# Reshaping a Minibinder Against a DUF1059 Domain

The target was a DUF1059 domain-containing protein from Archaea, and the binder was an 89-residue minibinder. Structures and outcomes alike were computed, not measured: they are what a structure prediction model expects, and real binding may differ.

Target sequence: MAYKFSCRDTGLDCDFKAEAETMDELMPKIAEHGKQAHDMAEISDETMQKVKAAITEEPKNESESDKKE

Starting design, the first baseline: SNNPPSAADDWPLPTLRIGVMLSANLFRMAVREGPDSPEARRMMRGYRNFQRRNLAMAERAETDDLAEKAEIIRAARDLIARIEAVLNQ

Here is the predicted structure of the unmutated complex.
């Protein structure tokens, strides 16, 4: 699986993006960014819902890329 | 690796607290949206594994704020146990 996060998808004015092959590898990237850039310790339940919605899971072996063939 | 990461590479307590908070909120939402799906179970295993790493860092933390260290350890252990209980259903 490939896990992706885009901070812009949360509605914040931020172009941070992260990817990982496992969710437990993605989580620290999100937490560190949230602490440093957004003071995540004061994040509302509404914002947390947006964070979860901004995380996507994709099969790694899908070749339906919009690039090269 | 053979050795755990050094304490100099570990997260400070404020970042570890964010890790617990993030994992707890994402876990709660995964349960709400359907804890039985393969995707939800992969996500919850990820939150648990992340908290296991955070717990180890919290246990190694060199800090004079012993009360905060103890609270982070307690919260991480509690969350891991809650996630495991759901995964065993």
């Amino acid at each position: 699986m490939a896990y992706k996060f885009s901070c812009r998808d949360t509605g914040l004015d931020c172009d941070f993006k992260a990817e990982a092959e496992t969710m437990d590898e993605l989580m620290p990237k999100i937490a560190e960014h949230g602490k440093q850039a957004h003071d995540m310790a004061e994040i509302s339940d509404e914002t947390m819902q947006k964070v979860k919605a901004a995380i996507t899971e994709e099969p790694k072996n899908e070749s339906e890329s919009d690039k090269k063939e | 690796s053979n050795n755990p990461p050094s304490a100099a590479d570990d997260w400070p307590l404020p970042t570890l607290r964010i890790g617990v908070m993030l994992s707890a909120n994402l876990f709660r939402m995964a349960v709400r949206e359907g804890p039985d799906s393969p995707e939800a179970r992969r996500m919850m295993r990820g939150y648990r594994n992340f908290q296991r790493r955070n717990l180890a860092m919290a246990e190694r933390a060199e800090t004079d704020d012993l009360a905060e260290k103890a609270e982070i350890i307690r919260a991480a252990r509690d969350l891991i146990a809650r996630i495991e209980a759901v995964l065993n259903q």

The starting design met the target with one loop residue and its first two helices. W11, in the loop, rested against the target's P28 and A31. Along helix 1, I18, M21, L22 and L26 covered a greasy stretch of the target that included M27, A31, M40 and M48. Helix 2 brought M43, Y47 and F50 to the target's Y3, M23, M27 and P28. Charges framed this core: the binder's E33 paired with the target's K52, R42 with E57, and R53 with D24. One binder residue, E39, sat near the target's E57, which carries the same negative charge.

## 1. G19->D and R53->H

G19, in helix 1, made only light contact with the target's A31. R53, in helix 2, held a salt bridge with the target's D24. Both were replaced together.

As a result of G19->D and R53->H, predicted affinity decreased sharply, and the baseline stayed as it was. The model gave no trustworthy pose, so there were no new contacts to read. One possible factor is that histidine carries a positive charge less dependably than arginine, which would weaken the pairing with D24.

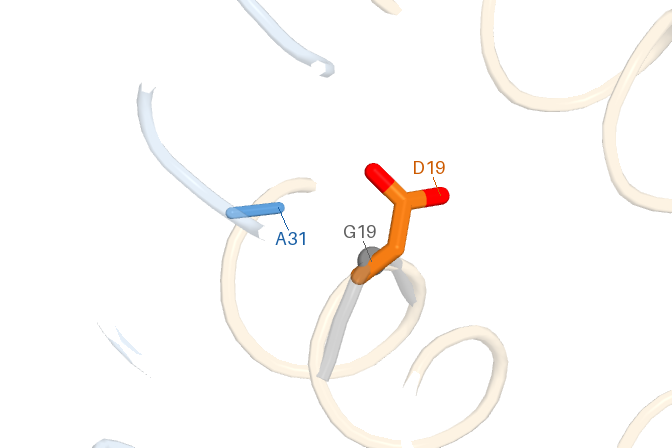
G19->D near the target's A31, with the variant laid onto the earlier design's pose; the old side chain is gray, the new one orange and the target blue. Each close-up shows one of several predicted models, with close polar atoms joined by dashes; the text goes by what most predictions agree on, which may be fewer bonds.

## 2. T15->Q and Y47->M

T15, near the start of helix 1, brushed the target's K35. Y47, in helix 2, lay against the target's M23 and M27. This variant lengthened the first side chain and swapped the second's aromatic ring for a flexible thioether.

Predicted binding by the T15->Q, Y47->M variant trailed far behind that of the baseline, which was kept. Again no reliable pose emerged. The loss of the ring at 47 may have mattered, but the two substitutions were not separated.

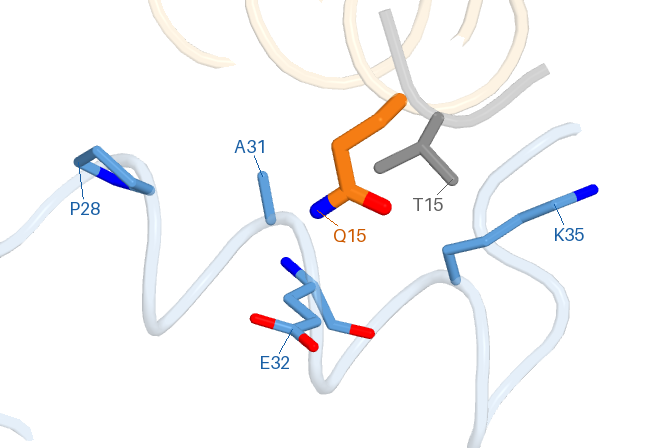
T15->Q beside the target's P28, A31, E32 and K35.

## 3. L22->I and M29->D

L22, in the middle of helix 1, touched the target's M27, I30, A31 and M40. M29, further along the same helix, covered the target's M48 and Q49. Isoleucine kept position 22 greasy, while aspartate put a charge at 29.

Next to the baseline, the L22->I, M29->D variant was predicted to bind the target much worse, and it was set aside. The complex could not be placed with confidence. A likely contributor is the negative charge at 29, poorly suited to a spot beside a methionine.

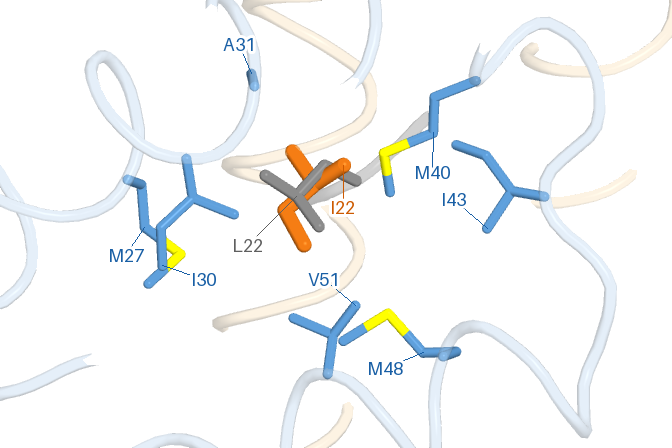
L22->I among the target's M27, I30, A31, M40, I43, M48 and V51.

## 4. W11->L and E39->T

W11 leaned on the target's P28 and A31 from the loop. E39, at the helix 2 end of the interface, faced the like charge of the target's E57. The variant made the first side chain smaller and the second neutral.

Looking at W11->L with E39->T, the predicted binding verdict was favorable, and the pair became the new baseline. L11 kept P28 only, and T39 lightly met E57. Nearby, P14 reached the target's K35 and T15 reached A31 and E32, while L22 let go of M27. Relief of the repulsion at E57 may have helped, though the pair was never split.

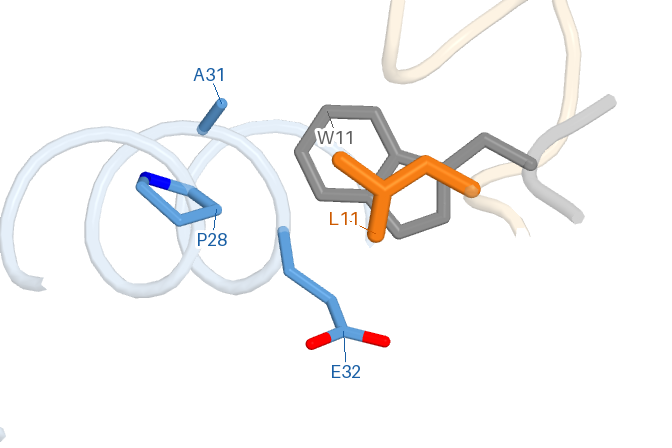
W11->L beside the target's P28, A31 and E32.

## 5. M29->A and R42->K

In the new baseline, M29 spanned the target's M48, Q49 and K52. R42 touched the target's M1 and held a salt bridge with E57. Alanine shortened the first side chain; lysine kept the second's positive charge.

As a result of M29->A and R42->K, predicted affinity decreased, so the baseline was retained. A29 reached only K52. K42 kept its salt bridge with E57 but lost M1. Other contacts shifted too, with L22 gaining the target's M27 and V51 but losing A31. The smaller greasy surface at 29 probably contributed, though the shared change at 42 leaves this open.

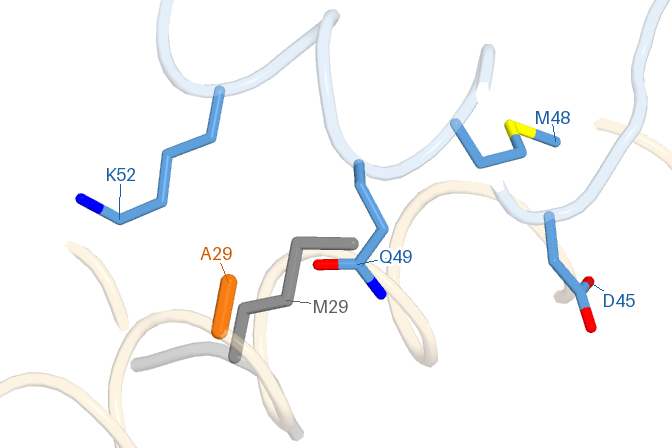
M29->A facing the target's D45, M48, Q49 and K52.

## 6. A30->D

A30, on helix 1, had no steady contact with the target. This single substitution placed a negative charge there, in the neighborhood of the target's K52.

Predicted binding by the A30->D variant surpassed that of the baseline, and D30 was carried forward. The new aspartate formed a salt bridge with K52, while the binder's E33 gave up its own. T39 also gained a hydrogen bond to the target's E57. The likely reason is simple: opposite charges met where alanine had offered nothing.

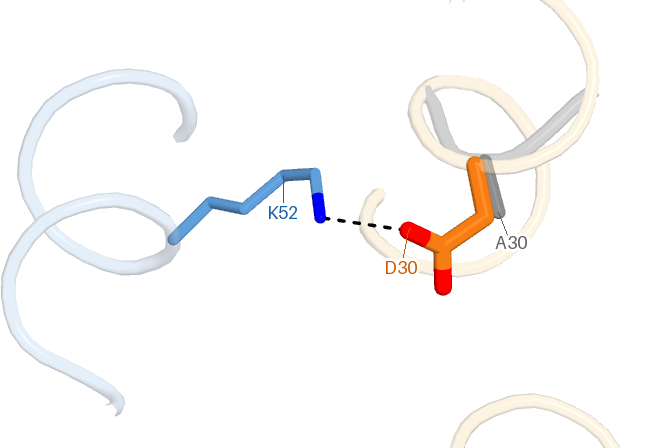
A30->D and the target's K52.

## 7. Y47->E

Y47 lightly touched the target's M23 and M27 in the current baseline. Here it was replaced alone, by a charged side chain with no ring.

Next to the baseline, the Y47->E variant was predicted to bind much worse, and it was dropped. E47 still lay against M27, but T39 lost its hydrogen bond to the target's E57, and L22 exchanged A31 and I43 for M27. Glutamate's charge probably sat poorly among methionines. Since the methionine variant at 47 had also fared badly, the missing aromatic ring may be the common thread.

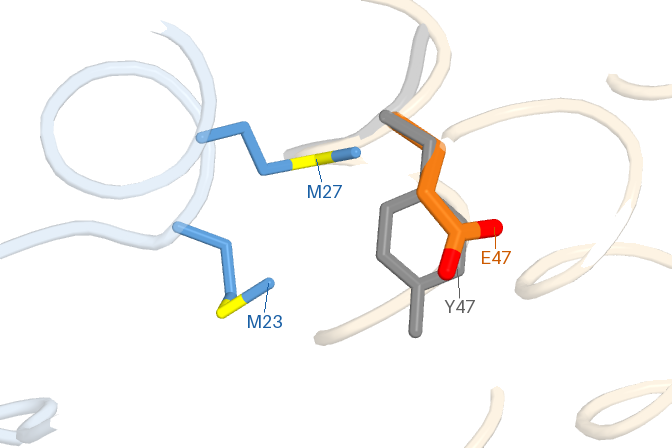
Y47->E beside the target's M23 and M27.

## 8. R42->N and N49->R

R42 again paired with the target's E57 and touched M1. N49, further along helix 2, rested on the target's D24. The variant removed a positive charge at 42 and added one at 49.

Looking at R42->N with N49->R, the predicted binding verdict was unfavorable, and the baseline stood. R49 did form a salt bridge with D24, and N42 made a hydrogen bond to the target's Y3. The salt bridge to E57 was gone, however, as was T39's hydrogen bond there. Losing the charge that answered E57 probably outweighed the gain at D24.

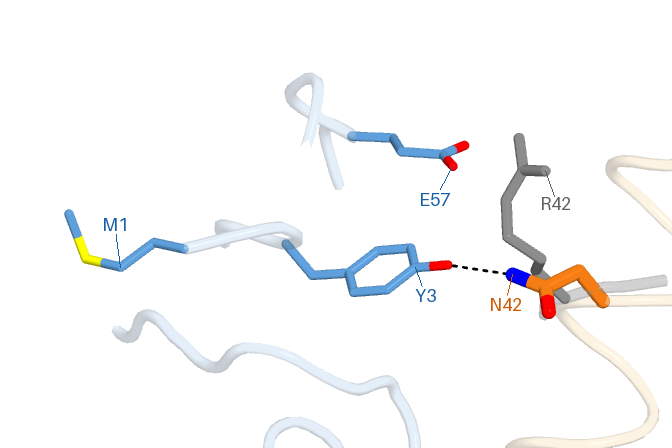
R42->N near the target's M1, Y3 and E57.

## 9. L22->F and R53->Y

L22 now sat against the target's I30, A31, I43 and M48, and R53 still paired with D24. The variant put a larger aromatic ring at 22 and a neutral one at 53.

As a result of L22->F and R53->Y, predicted affinity decreased, and neither change was kept. F22 held every former contact and added the target's M40, yet Y53 found no steady partner. The lost charge pairing with D24 is the likelier explanation, though the substitutions were not tested apart.

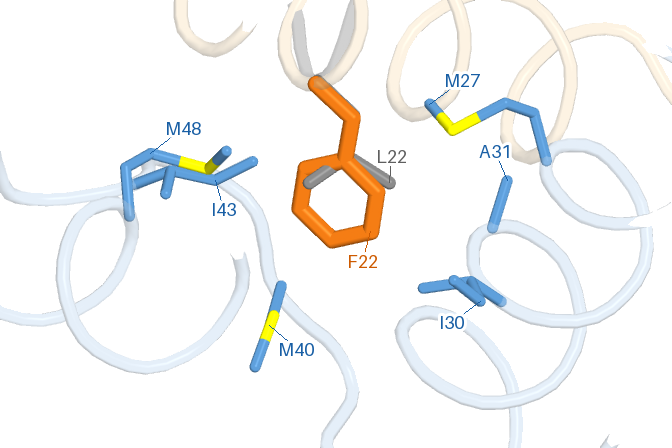
L22->F among the target's M27, I30, A31, M40, I43 and M48.

## 10. E33->R

E33, late in helix 1, only grazed the target's K52 once D30 had taken over the salt bridge. Arginine reversed its charge.

Predicted binding by the E33->R variant resembled that of the baseline, which was left unchanged. R33 still grazed K52, and the binder's Y47 gained a hydrogen bond to that same lysine. With so little contact at 33 beforehand, there was probably little to lose, even with like charges nearby.

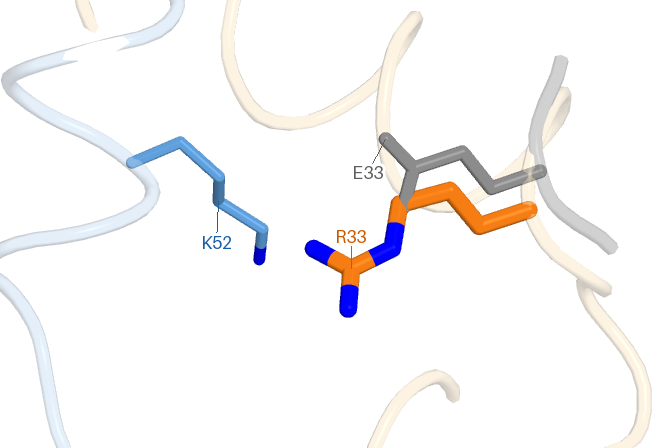
E33->R and the target's K52.

## 11. F50->I

F50, on helix 2, covered the target's D24, M27 and P28. Isoleucine kept the position greasy but removed the ring.

Next to the baseline, the F50->I variant was predicted to bind much worse, so F50 remained. I50 touched M23, D24 and M27 but no longer P28. Elsewhere, T39 lost its hydrogen bond to the target's E57 and R42 lost M1. The broad, flat ring probably filled this site better than a branched chain could.

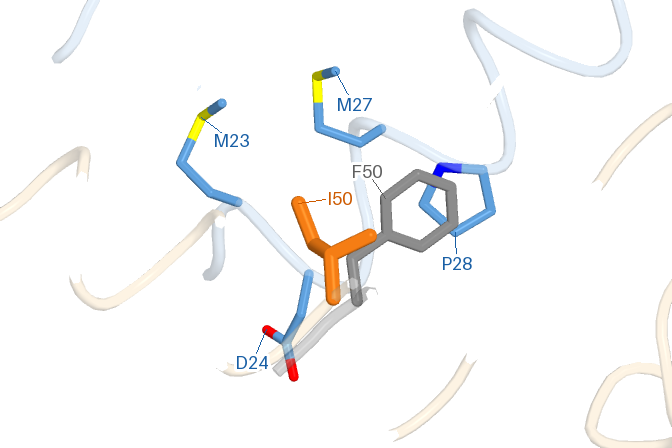
F50->I beside the target's M23, D24, M27 and P28.

## 12. N25->R

N25, on helix 1, rested on the target's M48. Arginine offered a longer reach and a positive charge.

Looking at N25->R, the predicted binding verdict was neutral, and the baseline was not replaced. R25 kept M48, formed a salt bridge with the target's D45 and made a hydrogen bond to the backbone of I43. E33 regained its salt bridge with K52, while L22 lost I43. The contacts alone do not explain why these additions brought no predicted gain.

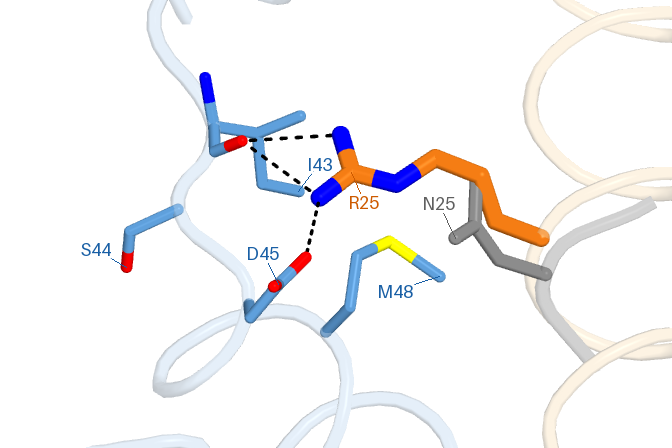
N25->R near the target's I43, S44, D45 and M48.

## 13. L22->P and F50->L

L22 still met the target's I30, A31, I43 and M48, and F50 its D24, M27 and P28. The variant set a proline within helix 1 and a ringless greasy residue on helix 2.

As a result of L22->P and F50->L, predicted affinity decreased greatly, and the baseline was unchanged. No dependable pose was produced. Proline commonly disrupts the middle of a helix, which probably played a part, although the change at 50 may also have hurt.

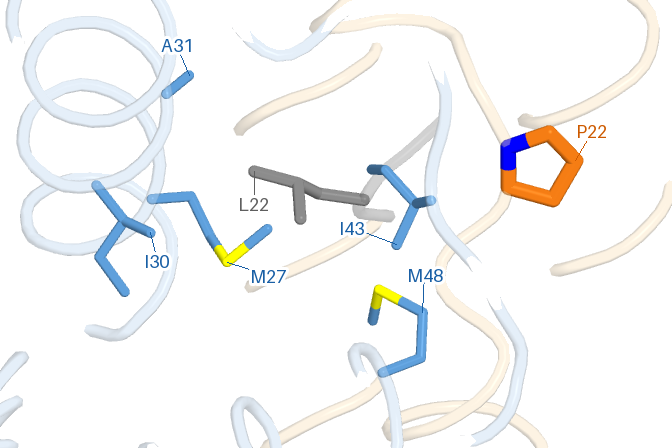
L22->P near the target's M27, I30, A31, I43 and M48, with the variant laid onto the earlier design's pose.

## 14. N49->R and F50->M

These neighbors on helix 2 both touched the target's D24, and F50 also covered M27 and P28. The variant brought back the arginine at 49 and put a flexible methionine at 50.

Predicted binding by the N49->R, F50->M variant trailed far behind that of the baseline, which held its place. R49 again paired with D24, and M50 touched the same three target residues as the phenylalanine had. T39's hydrogen bond to E57 disappeared. The contact list hardly accounts for so large a drop; loss of the aromatic ring is a plausible cause.

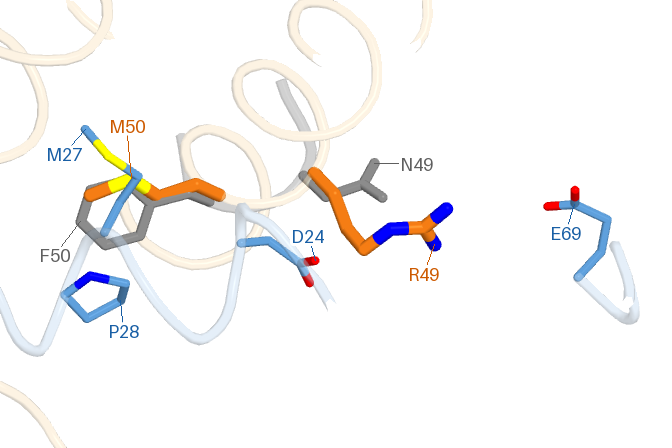
N49->R and F50->M near the target's D24, M27, P28 and E69.

## 15. N25->G and L26->F

N25 rested on the target's M48. Its neighbor L26 reached the target's M27, M48, K52 and I55. The variant stripped the side chain from 25 and put an aromatic ring at 26.

Next to the baseline, the N25->G, L26->F variant was predicted to bind the target better, and both substitutions were carried forward. G25 only skimmed M48, while F26 kept all of L26's contacts and added V51. R17 gained a hydrogen bond to the backbone of the target's A41, and L22 lost M48. The larger greasy ring probably helped, but the pair was not separated.

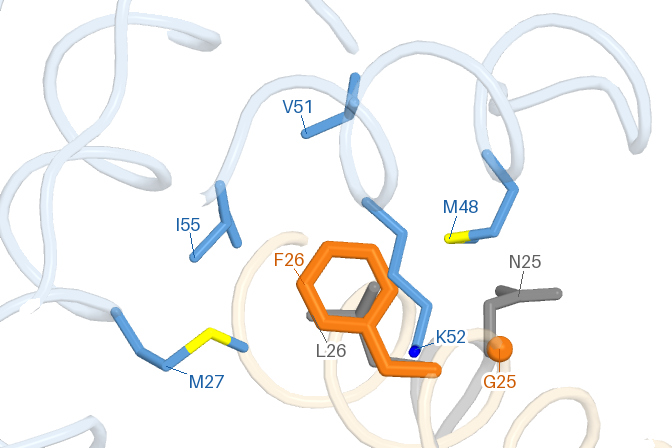
N25->G and L26->F among the target's M27, M48, V51, K52 and I55.

## 16. F26->L and M43->K

F26 now touched the target's M27, M48, V51, K52 and I55, and M43, on helix 2, lay against Y3 and M23. The variant restored leucine at 26 and put a positive charge at 43.

Looking at F26->L with M43->K, the predicted binding verdict was unfavorable, and the baseline kept both original residues. L26 lost V51 and I55. K43 still touched Y3 and M23 but stood close to the target's K52, a like charge. That repulsion and the smaller side chain at 26 may both have counted against the variant.

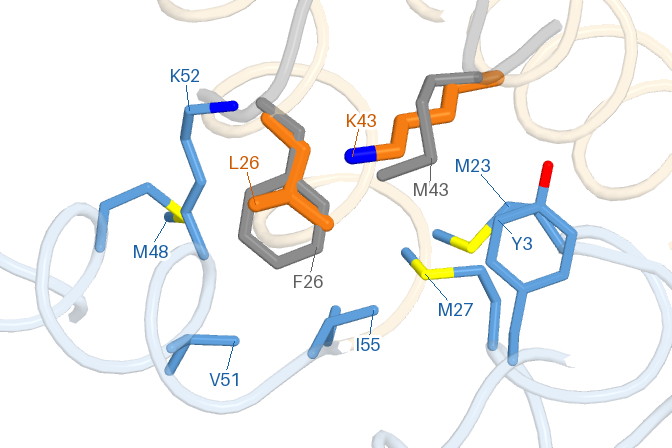
F26->L and M43->K near the target's Y3, M23, M27, M48, V51, K52 and I55.

## 17. F26->H

F26 was then replaced alone, with its wide greasy contact exchanged for a smaller, more polar ring.

As a result of F26->H, predicted affinity decreased greatly, and the substitution was rejected. H26 found no steady contact, and the binder's whole pose shifted. Histidine's polarity probably suited this greasy pocket poorly: a ring alone was not enough.

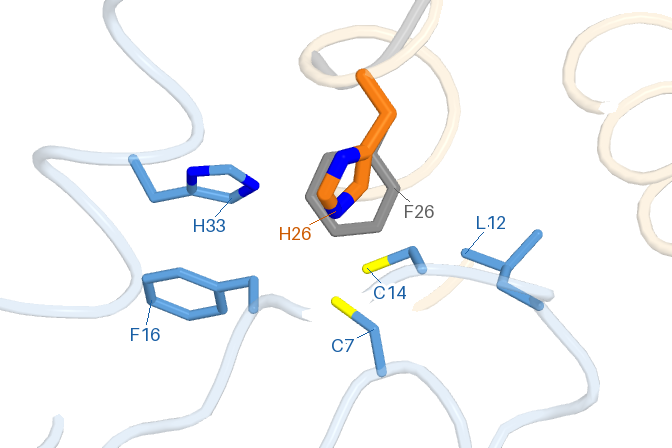
F26->H with the old binder laid onto the new pose, and the target's C7, L12, C14, F16 and H33 drawn.

## The best design

The best design overall was the variant carrying L11, G25, F26, D30 and T39. It was predicted to bind far better than the starting design, with a confidently modelled interface.

Final design: SNNPPSAADDLPLPTLRIGVMLSAGFFRMDVREGPDSPTARRMMRGYRNFQRRNLAMAERAETDDLAEKAEIIRAARDLIARIEAVLNQ

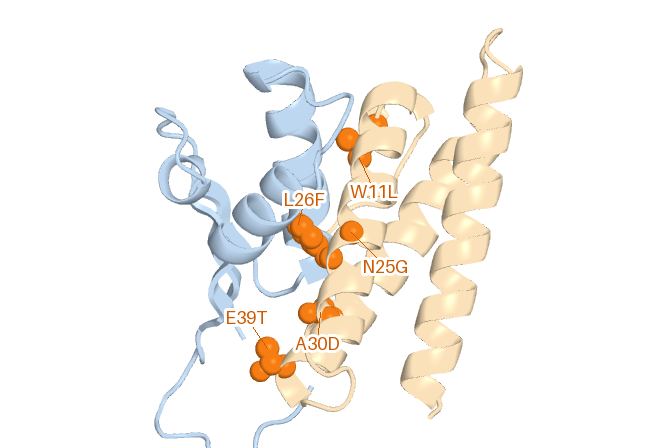
The whole final complex, with the target pale blue, the binder pale orange and the side chains that differ from the start shown as orange spheres.

## What this target wants from a binder

The predictions favored a greasy core framed by well-placed charges. Position 26 wanted a large, nonpolar side chain against the target's M27, M48, V51 and I55; phenylalanine served in the best design, and histidine failed alone. Position 50 favored phenylalanine over D24, M27 and P28, since every ringless replacement came out far worse, isoleucine even by itself. Position 47 favored tyrosine near M23 and M27, and glutamate there was clearly harmful.

Among the charges, D30 facing the target's K52 was the clearest single gain. Arginines at 42 and 53, answering E57 and D24, also appeared worth keeping, though their replacements were always tested alongside other changes. The same doubt applies to leucine at 22 and methionine at 29 and 43, where no replacement was part of an improvement. The gain from L11 and T39 likewise belongs to the pair.

Positions 25 and 33 were more forgiving, and extra polar contacts there earned nothing. The predictions advised against polar or charged groups in the methionine-rich core, proline within helix 1, and trusting a new salt bridge to make up for a lost aromatic ring.